User: The target is CueR, an HTH-type transcriptional regulator from Thorsellia, possibly just one domain of it: MKIGEIAKLVGLTPKSIRFYEATQLLDAPFRQKNGYRQYTQAHLQTLKLIKRARDVGFSLEECRTLISLWRSPCRKSEDVNKTILQKIELITQQINLLTEVKATLTKLSDQCPNNQQSTCPILSELLK

The starting design is a 76-residue minibinder: NHMTPAQRRQRRRELRARAMQILLDGAFATLNAVFPDDEDDGDEDDPAEMRLIEILLRIVRRRMRRVDRILDRLYN

In silico complex, binder last:
């Protein structure tokens, strides 16, 4: 399938897919006689893993580790689980931080009168 | 300091991975800033985009060589 087709199937841009190829995160596809990239089901599965991992905050290098472990599942299930648990801990820390930010913004929103003429406490805090 | 040789090697690997992550994320952000997604329908390579990717990755590799030299002085 062409790059535009696989990009739509995964929910990525063709530019992202070219970048992943250039960094060797994605294996280089076969080139047709006209020079167009031809992707396989293996490429599709790899891109789905990358898309899902990136959406939950994995870095490109963390994706590389997951893909490597996924391709060797029998001996690497403990390593995949360890990587997932480490990411869960990082996500938990981010949730805690965002919860604090949410509480702060909620408090500021309650203090911002609708008819404030020059400054709102929300804007003052954000512009700092 | 109190780190064992094994702990120093592990710390070096961790710092190197973090540096690579920062540089690659920056390269991707630069690419997106220069070539926004809505300009690309996907089927043919844009020679200017492909050249920018090559330049950005060359910069990443050059900076990682500098990072490696610094880490070697600190941890090897």
């Amino acid at each position: 399938m062409k790059i535009g087709e696989i990009a739509k199937l995964v929910g990525l841009t063709p530019k992202s897919i070219r970048f992943y190829e250039a960094t060797q995160l994605l294996d280089a596809p076969f080139r047709q006689k006209n020079g167009y990239r031809q992707y396989t089901q293996a490429h599709l599965q790899t891109l789905k893993l990358i898309k899902r991992a990136r959406d939950v905050g994995f870095s490109l290098e963390e994706c590389r580790t997951l893909i490597s472990l996924w391709r060797s599942p029998c001996r690497k299930s403990e390593d995949v689980n360890k990587t997932i648990l480490q990411k869960i801990e990082l996500i938990t820390q981010q949730i805690n931080l965002l919860t604090e930010v949410k509480a702060t913004l909620t408090k500021l929103s309650d203090q911002c009168p609708n008819n404030q003429q020059s400054t709102c406490p929300i804007l003052s805090e954000l512009l700092k | 300091n109190h780190m064992t040789p094994a702990q120093r090697r592990q710390r070096r690997r961790e710092l190197r991975a973090r540096a690579m992550q920062i540089l690659l994320d920056g390269a991707f952000a630069t690419l997106n800033a220069v070539f926004p997604d809505d300009e690309d329908d996907g089927d043919e390579d844009d020679p200017a985009e492909m050249r920018l990717i090559e330049i950005l990755l060359r910069i990443v590799r050059r900076r990682m060589r500098r990072v490696d030299r610094i880490l070697d002085r600190l941890y090897n």

How does it sit on the target?

Model: It presents two helices and the acidic loop between them. On helix 1, binder M20, Q21 and L24 lie against target S59 and E61. Binder A27, F28 and L31, with I53 and L57 from helix 2, surround target F19. The loop and binder E49 offer carboxylates to a basic patch made of target K15, R18, R31 and R37. Every structure and binding outcome here is a prediction, with no laboratory measurement behind it.

User: What does M20->I do?

Model: It scores below the starting design, which remains the incumbent. Binder M20 in helix 1 rests against target E61, whereas the isoleucine design has no dependable placement. A shorter, beta-branched side chain may be unable to follow the glutamate as flexible methionine does.

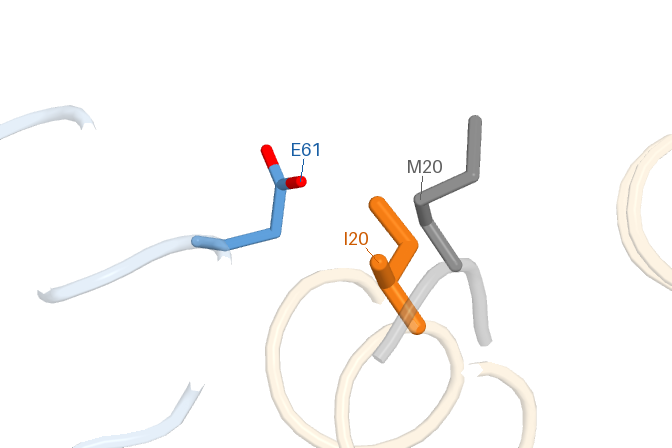
M20->I beside target E61, with the old side chain gray, the new one orange and target residues blue. Each close-up shows one of several predicted models, with close polar atoms joined by dashes; only those that persist from model to model count as bonds in the text.

User: And F28->L, further along that helix?

Model: This also scores below the incumbent. Binder F28 packs against target S16 and F19, and with leucine the binding pose becomes uncertain. Leucine is still hydrophobic, so the likely loss is the ring's size and flat surface.

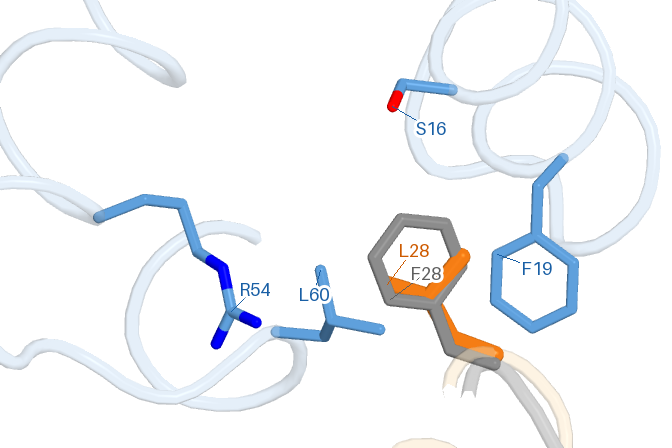
F28->L, laid onto the earlier design's pose, with target S16, F19, R54 and L60.

User: What about E44->G in the loop?

Model: The glycine design scores below the incumbent. Binder E44 leans on target Y36, and without its side chain no convincing complex emerges. Glycine removes that packing surface and may also loosen the loop.

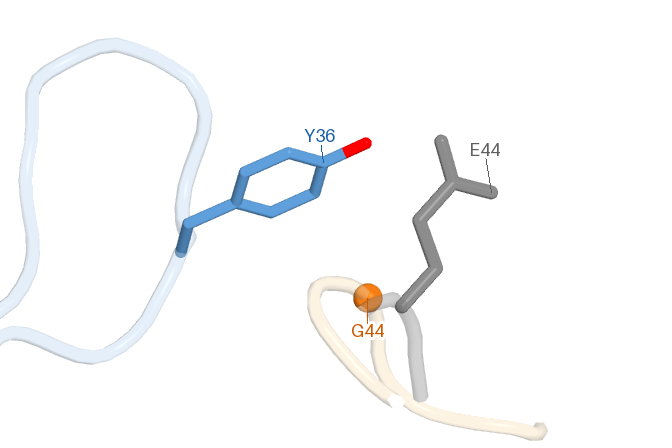
E44->G next to target Y36.

User: How does I22->R fare?

Model: It scores level with the incumbent and is not kept. Neither residue makes lasting contact with the target from this spot in helix 1. Elsewhere, the salt bridge from binder D40 to target R18 disappears at no evident cost, suggesting that this pair is dispensable.

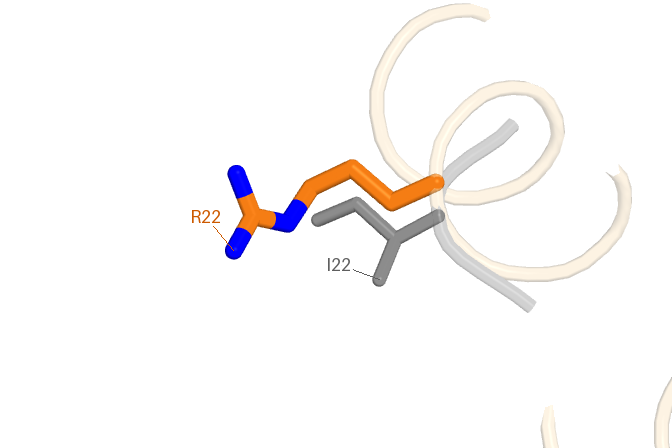
I22->R, with no target residue near enough to draw.

User: What happens with D37->W?

Model: The design scores below the incumbent. In the loop, binder D37 touches target T13 and forms a salt bridge with target K15, while the tryptophan design cannot be placed reliably. A bulky, neutral ring is probably a poor replacement for a small carboxylate beside a lysine.

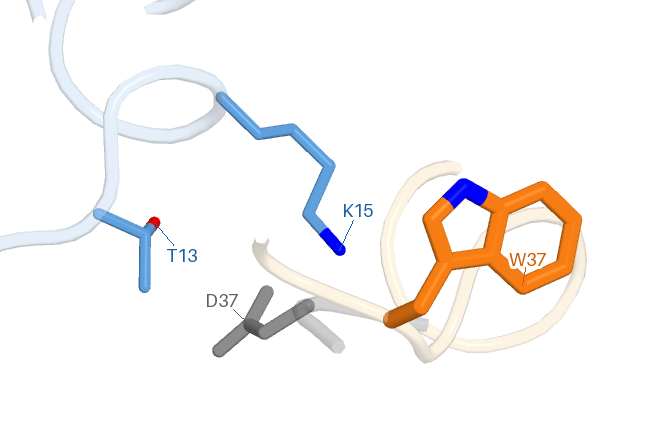
D37->W, laid onto the earlier design's pose, with target T13 and K15.

User: What does F28->R give?

Model: Another design that scores below the incumbent. The ring's packing on target S16 and F19 gives way to an unresolved pose. Arginine brings charge into a largely nonpolar contact, but since leucine also falls short, losing the ring may be explanation enough.

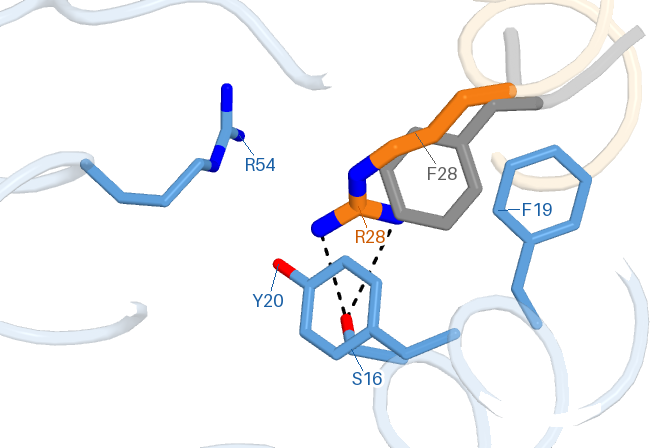
F28->R among target S16, F19, Y20 and R54.

User: And Q21->H?

Model: Histidine scores below glutamine here. Binder Q21 in helix 1 sits against target S59, and after the substitution the arrangement of the complex is in doubt. A rigid ring may fit this polar spot less easily than a flexible amide.

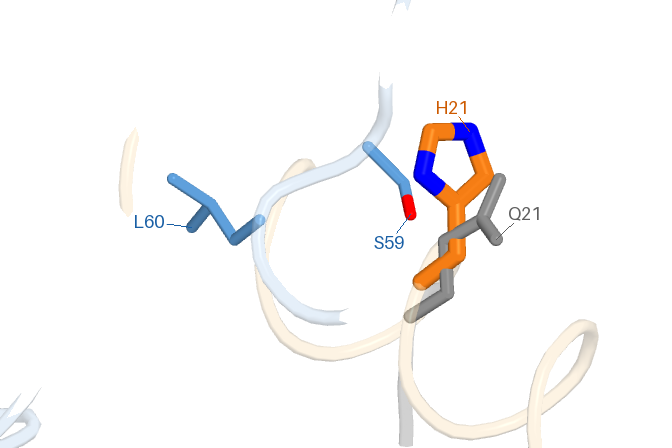
Q21->H near target S59 and L60.

User: What comes of A17->F?

Model: It scores above the incumbent and takes its place. Binder A17 in helix 1 has no steady partner, but phenylalanine reaches target E61 and E62, plausibly covering the nonpolar stems of those glutamates. Further along, binder D25 gains packing on target S59 and a hydrogen bond to the backbone of target L60, and binder F28 now touches L60 too. The loop gives up the packing of binder D37 on target T13 and the backbone hydrogen bond from binder G42 to target R18. Closer seating of helix 1 appears to outweigh those losses.

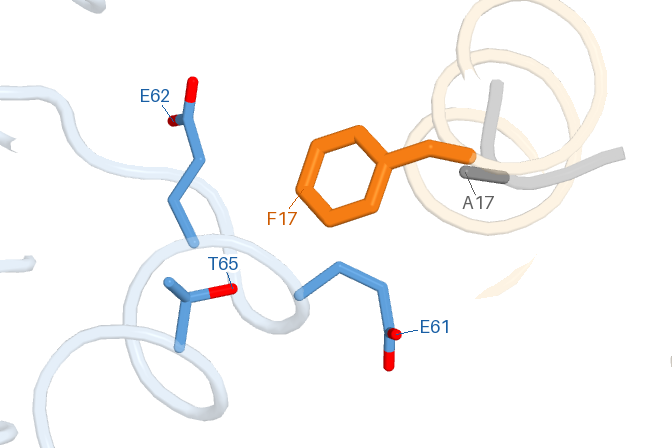
A17->F with target E61, E62 and T65.

User: With F17 in place, what about E54->R?

Model: That scores below the new incumbent and leaves no trustworthy pose. Binder E54 in helix 2 has no regular target contact, so the contacts do not explain the drop. The charge reversal could disturb a binder already rich in arginine.

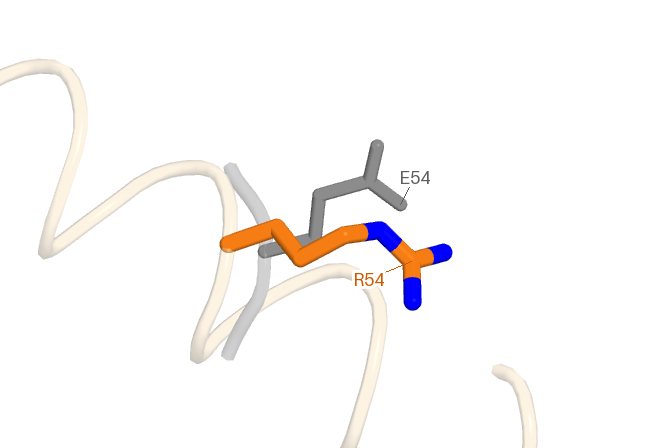
E54->R, with no target residue within drawing range.

User: How does F28->I do?

Model: It scores far below the incumbent. Binder F28 now spans target S16, F19 and L60, whereas the isoleucine design finds no settled position. Together with the leucine and arginine results, this suggests that the site needs a broad aromatic side chain.

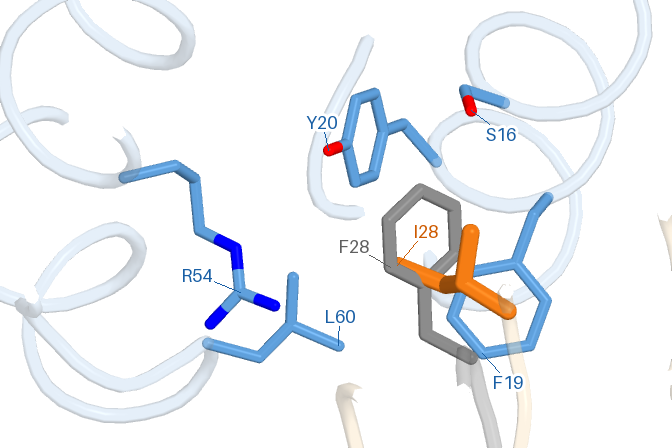
F28->I with target S16, F19, Y20, R54 and L60.

User: What is the effect of L23->N?

Model: This design scores far above the incumbent and replaces it. Neither leucine nor asparagine at this helix 1 position holds a contact with the target, so the interface offers no explanation. An effect on the binder's own shape or helix packing is possible, though that is conjecture.

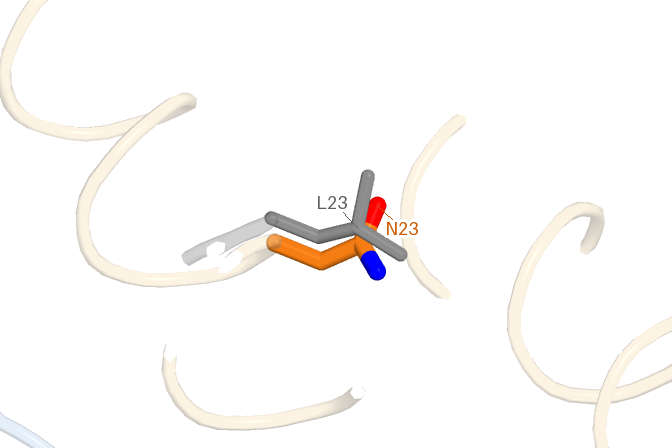
L23->N, with no target residue close enough to show.

User: On the design carrying F17 and N23, what does E49->P do?

Model: It scores below the incumbent. Binder E49 in helix 2 packs on target K15 and forms a salt bridge with target R18, and proline does neither. Binder N32 and F35 gain packing on K15, and binder I53 on R18, but this apparently cannot make up for the lost charge pair. Proline may also distort the helix.

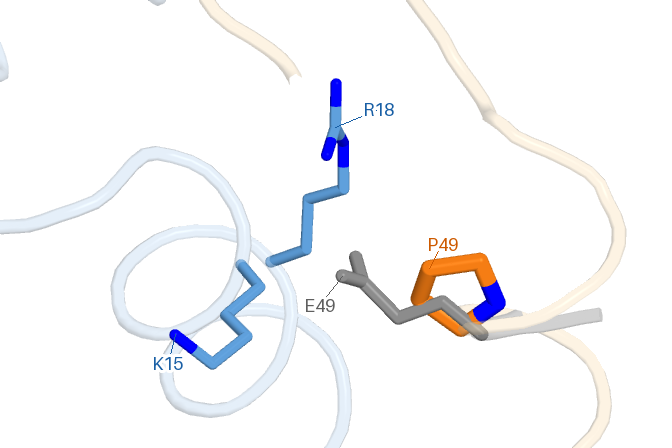
E49->P beside target K15 and R18.

User: And D41->Y?

Model: The two designs score about the same, so the incumbent stays. Binder D41 in the loop only grazes target P14, while tyrosine lies against target A7, K8 and P14. Extra contact at this edge brings no clear gain in predicted binding.

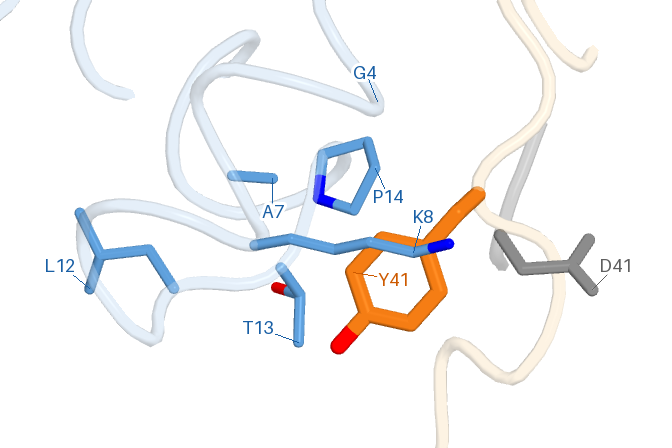
D41->Y with target G4, A7, K8, L12, T13 and P14.

User: What about D25->E?

Model: Glutamate scores above aspartate, making this the incumbent. At this helix 1 position, both form a salt bridge with target R54, pack on target S59 and hydrogen-bond to the backbone of target L60. With the partners unchanged, the gain may come from a more comfortable reach or from glutamate's greater preference for helices.

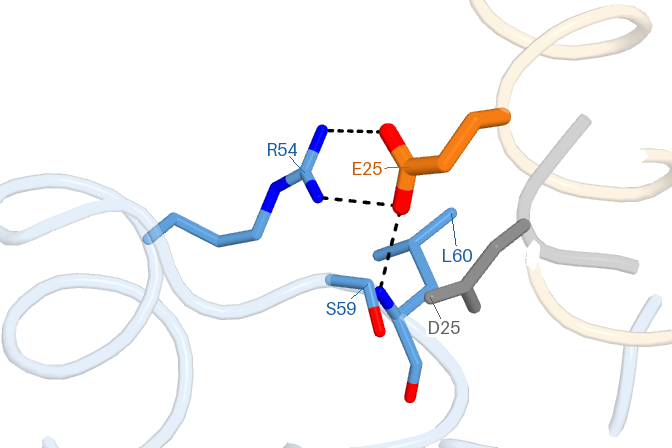
D25->E with target R54, S59 and L60.

User: With E25 carried forward, how does E44->S fare?

Model: It scores below the incumbent. Binder E44 both packs on and hydrogen-bonds to target Y36, while its backbone bonds to target R18. Serine merely brushes Y36. Binder D45 also loses its salt bridge to R18, although binder D41 gains a backbone-to-backbone hydrogen bond with target G4. As with glycine, a short residue seems unable to anchor the loop on the tyrosine.

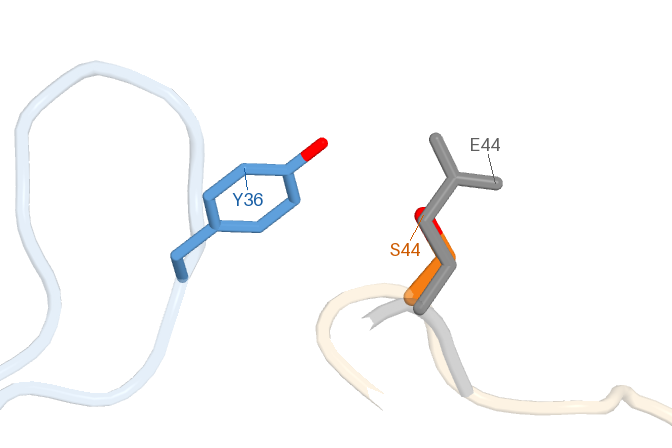
E44->S beside target Y36.

User: What does A27->I do?

Model: The design scores far below the incumbent. Both residues touch target F19 from helix 1, but with isoleucine, target K15 loses its packing with binder L31, its hydrogen bond with binder N32 and its salt bridge with binder D37. New contacts, from binder E25 to target L60 and from binder D43 to target I3 and the backbone of target R37, do not compensate. The added bulk probably nudges the binder away from the lysine.

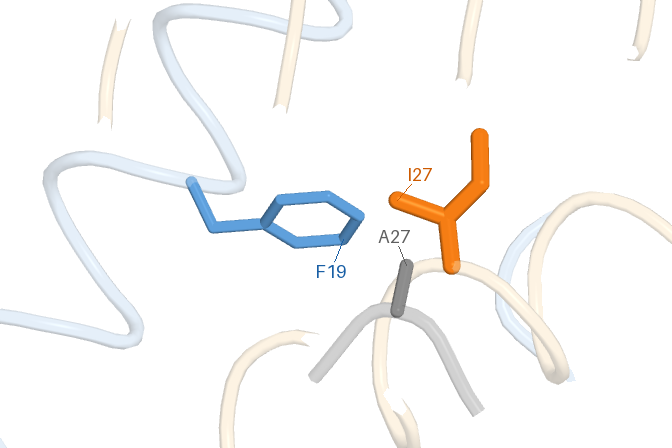
A27->I against target F19.

User: And L31->T?

Model: Threonine scores far below leucine. From helix 1, binder L31 packs on both target K15 and F19, whereas threonine scarcely reaches F19. The backbone hydrogen bonds from binder G42 and E44 to target R18, both present in the incumbent, also vanish. The smaller, more polar side chain likely leaves a gap that unsettles the neighboring loop.

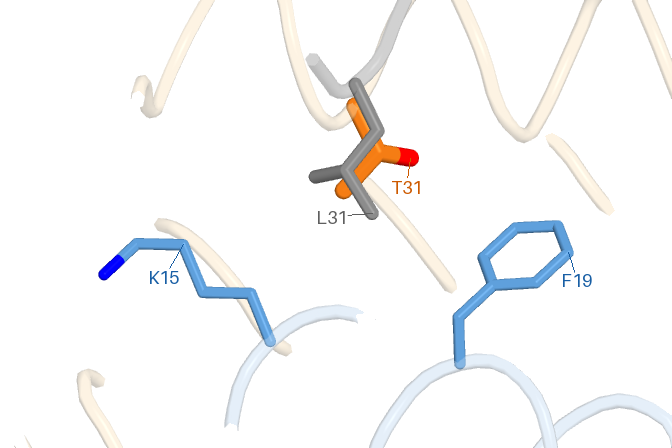
L31->T with target K15 and F19.

User: What happens with Q10->L?

Model: It scores far below the incumbent. Binder Q10, early in helix 1, makes only glancing contact with target E89 and Q93, yet the leucine design has no credible docked position. Leucine may be ill suited to these polar surroundings, but so faint a contact hardly explains so large a drop.

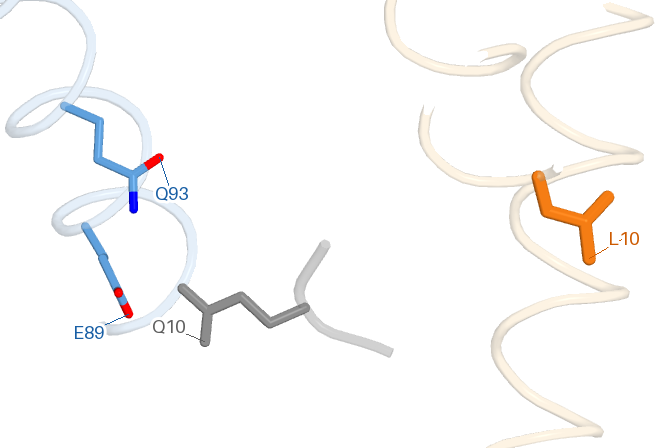
Q10->L, laid onto the earlier design's pose, with target E89 and Q93.

User: Which design comes out best overall?

Model: The one with A17->F + L23->N + D25->E, which scores far above the start and has a confidently predicted interface: NHMTPAQRRQRRRELRFRAMQINLEGAFATLNAVFPDDEDDGDEDDPAEMRLIEILLRIVRRRMRRVDRILDRLYN

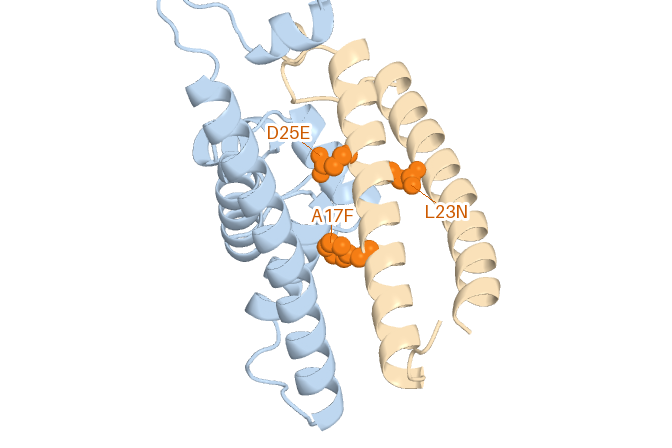
The whole final complex, with the target pale blue, the binder pale orange and side chains that differ from the start as orange spheres.

User: So what does this target want from a binder?

Model: The predictions favor a close hydrophobic fit around target F19. That means an aromatic ring at binder 28, which in the final design touches target S16, F19, Y20 and L60, with a small alanine at 27 and a leucine at 31. Binder I53 and L57 complete the cluster, though neither is tested by substitution.

Along target S59 to E62, they favor phenylalanine at binder 17, which also reaches target L90, methionine at 20 and glutamine at 21. Glutamate at binder 25 pairs with target R54 and the backbone of target L60. At the basic patch, binder D37 suits target K15, binder D45 and E49 pair with target R18, and binder E44 holds target Y36. Asparagine at binder 23 is strongly preferred to leucine for reasons the contacts do not reveal.

The predictions argue against replacing the ring at binder 28, adding bulk at 27, shortening 31 or 44, or removing the carboxylates at 37 and 49. Binder Q10 and E54 are also best retained despite little or no target contact, while binder positions 22 and 41 tolerate the substitutions tried without benefiting from them.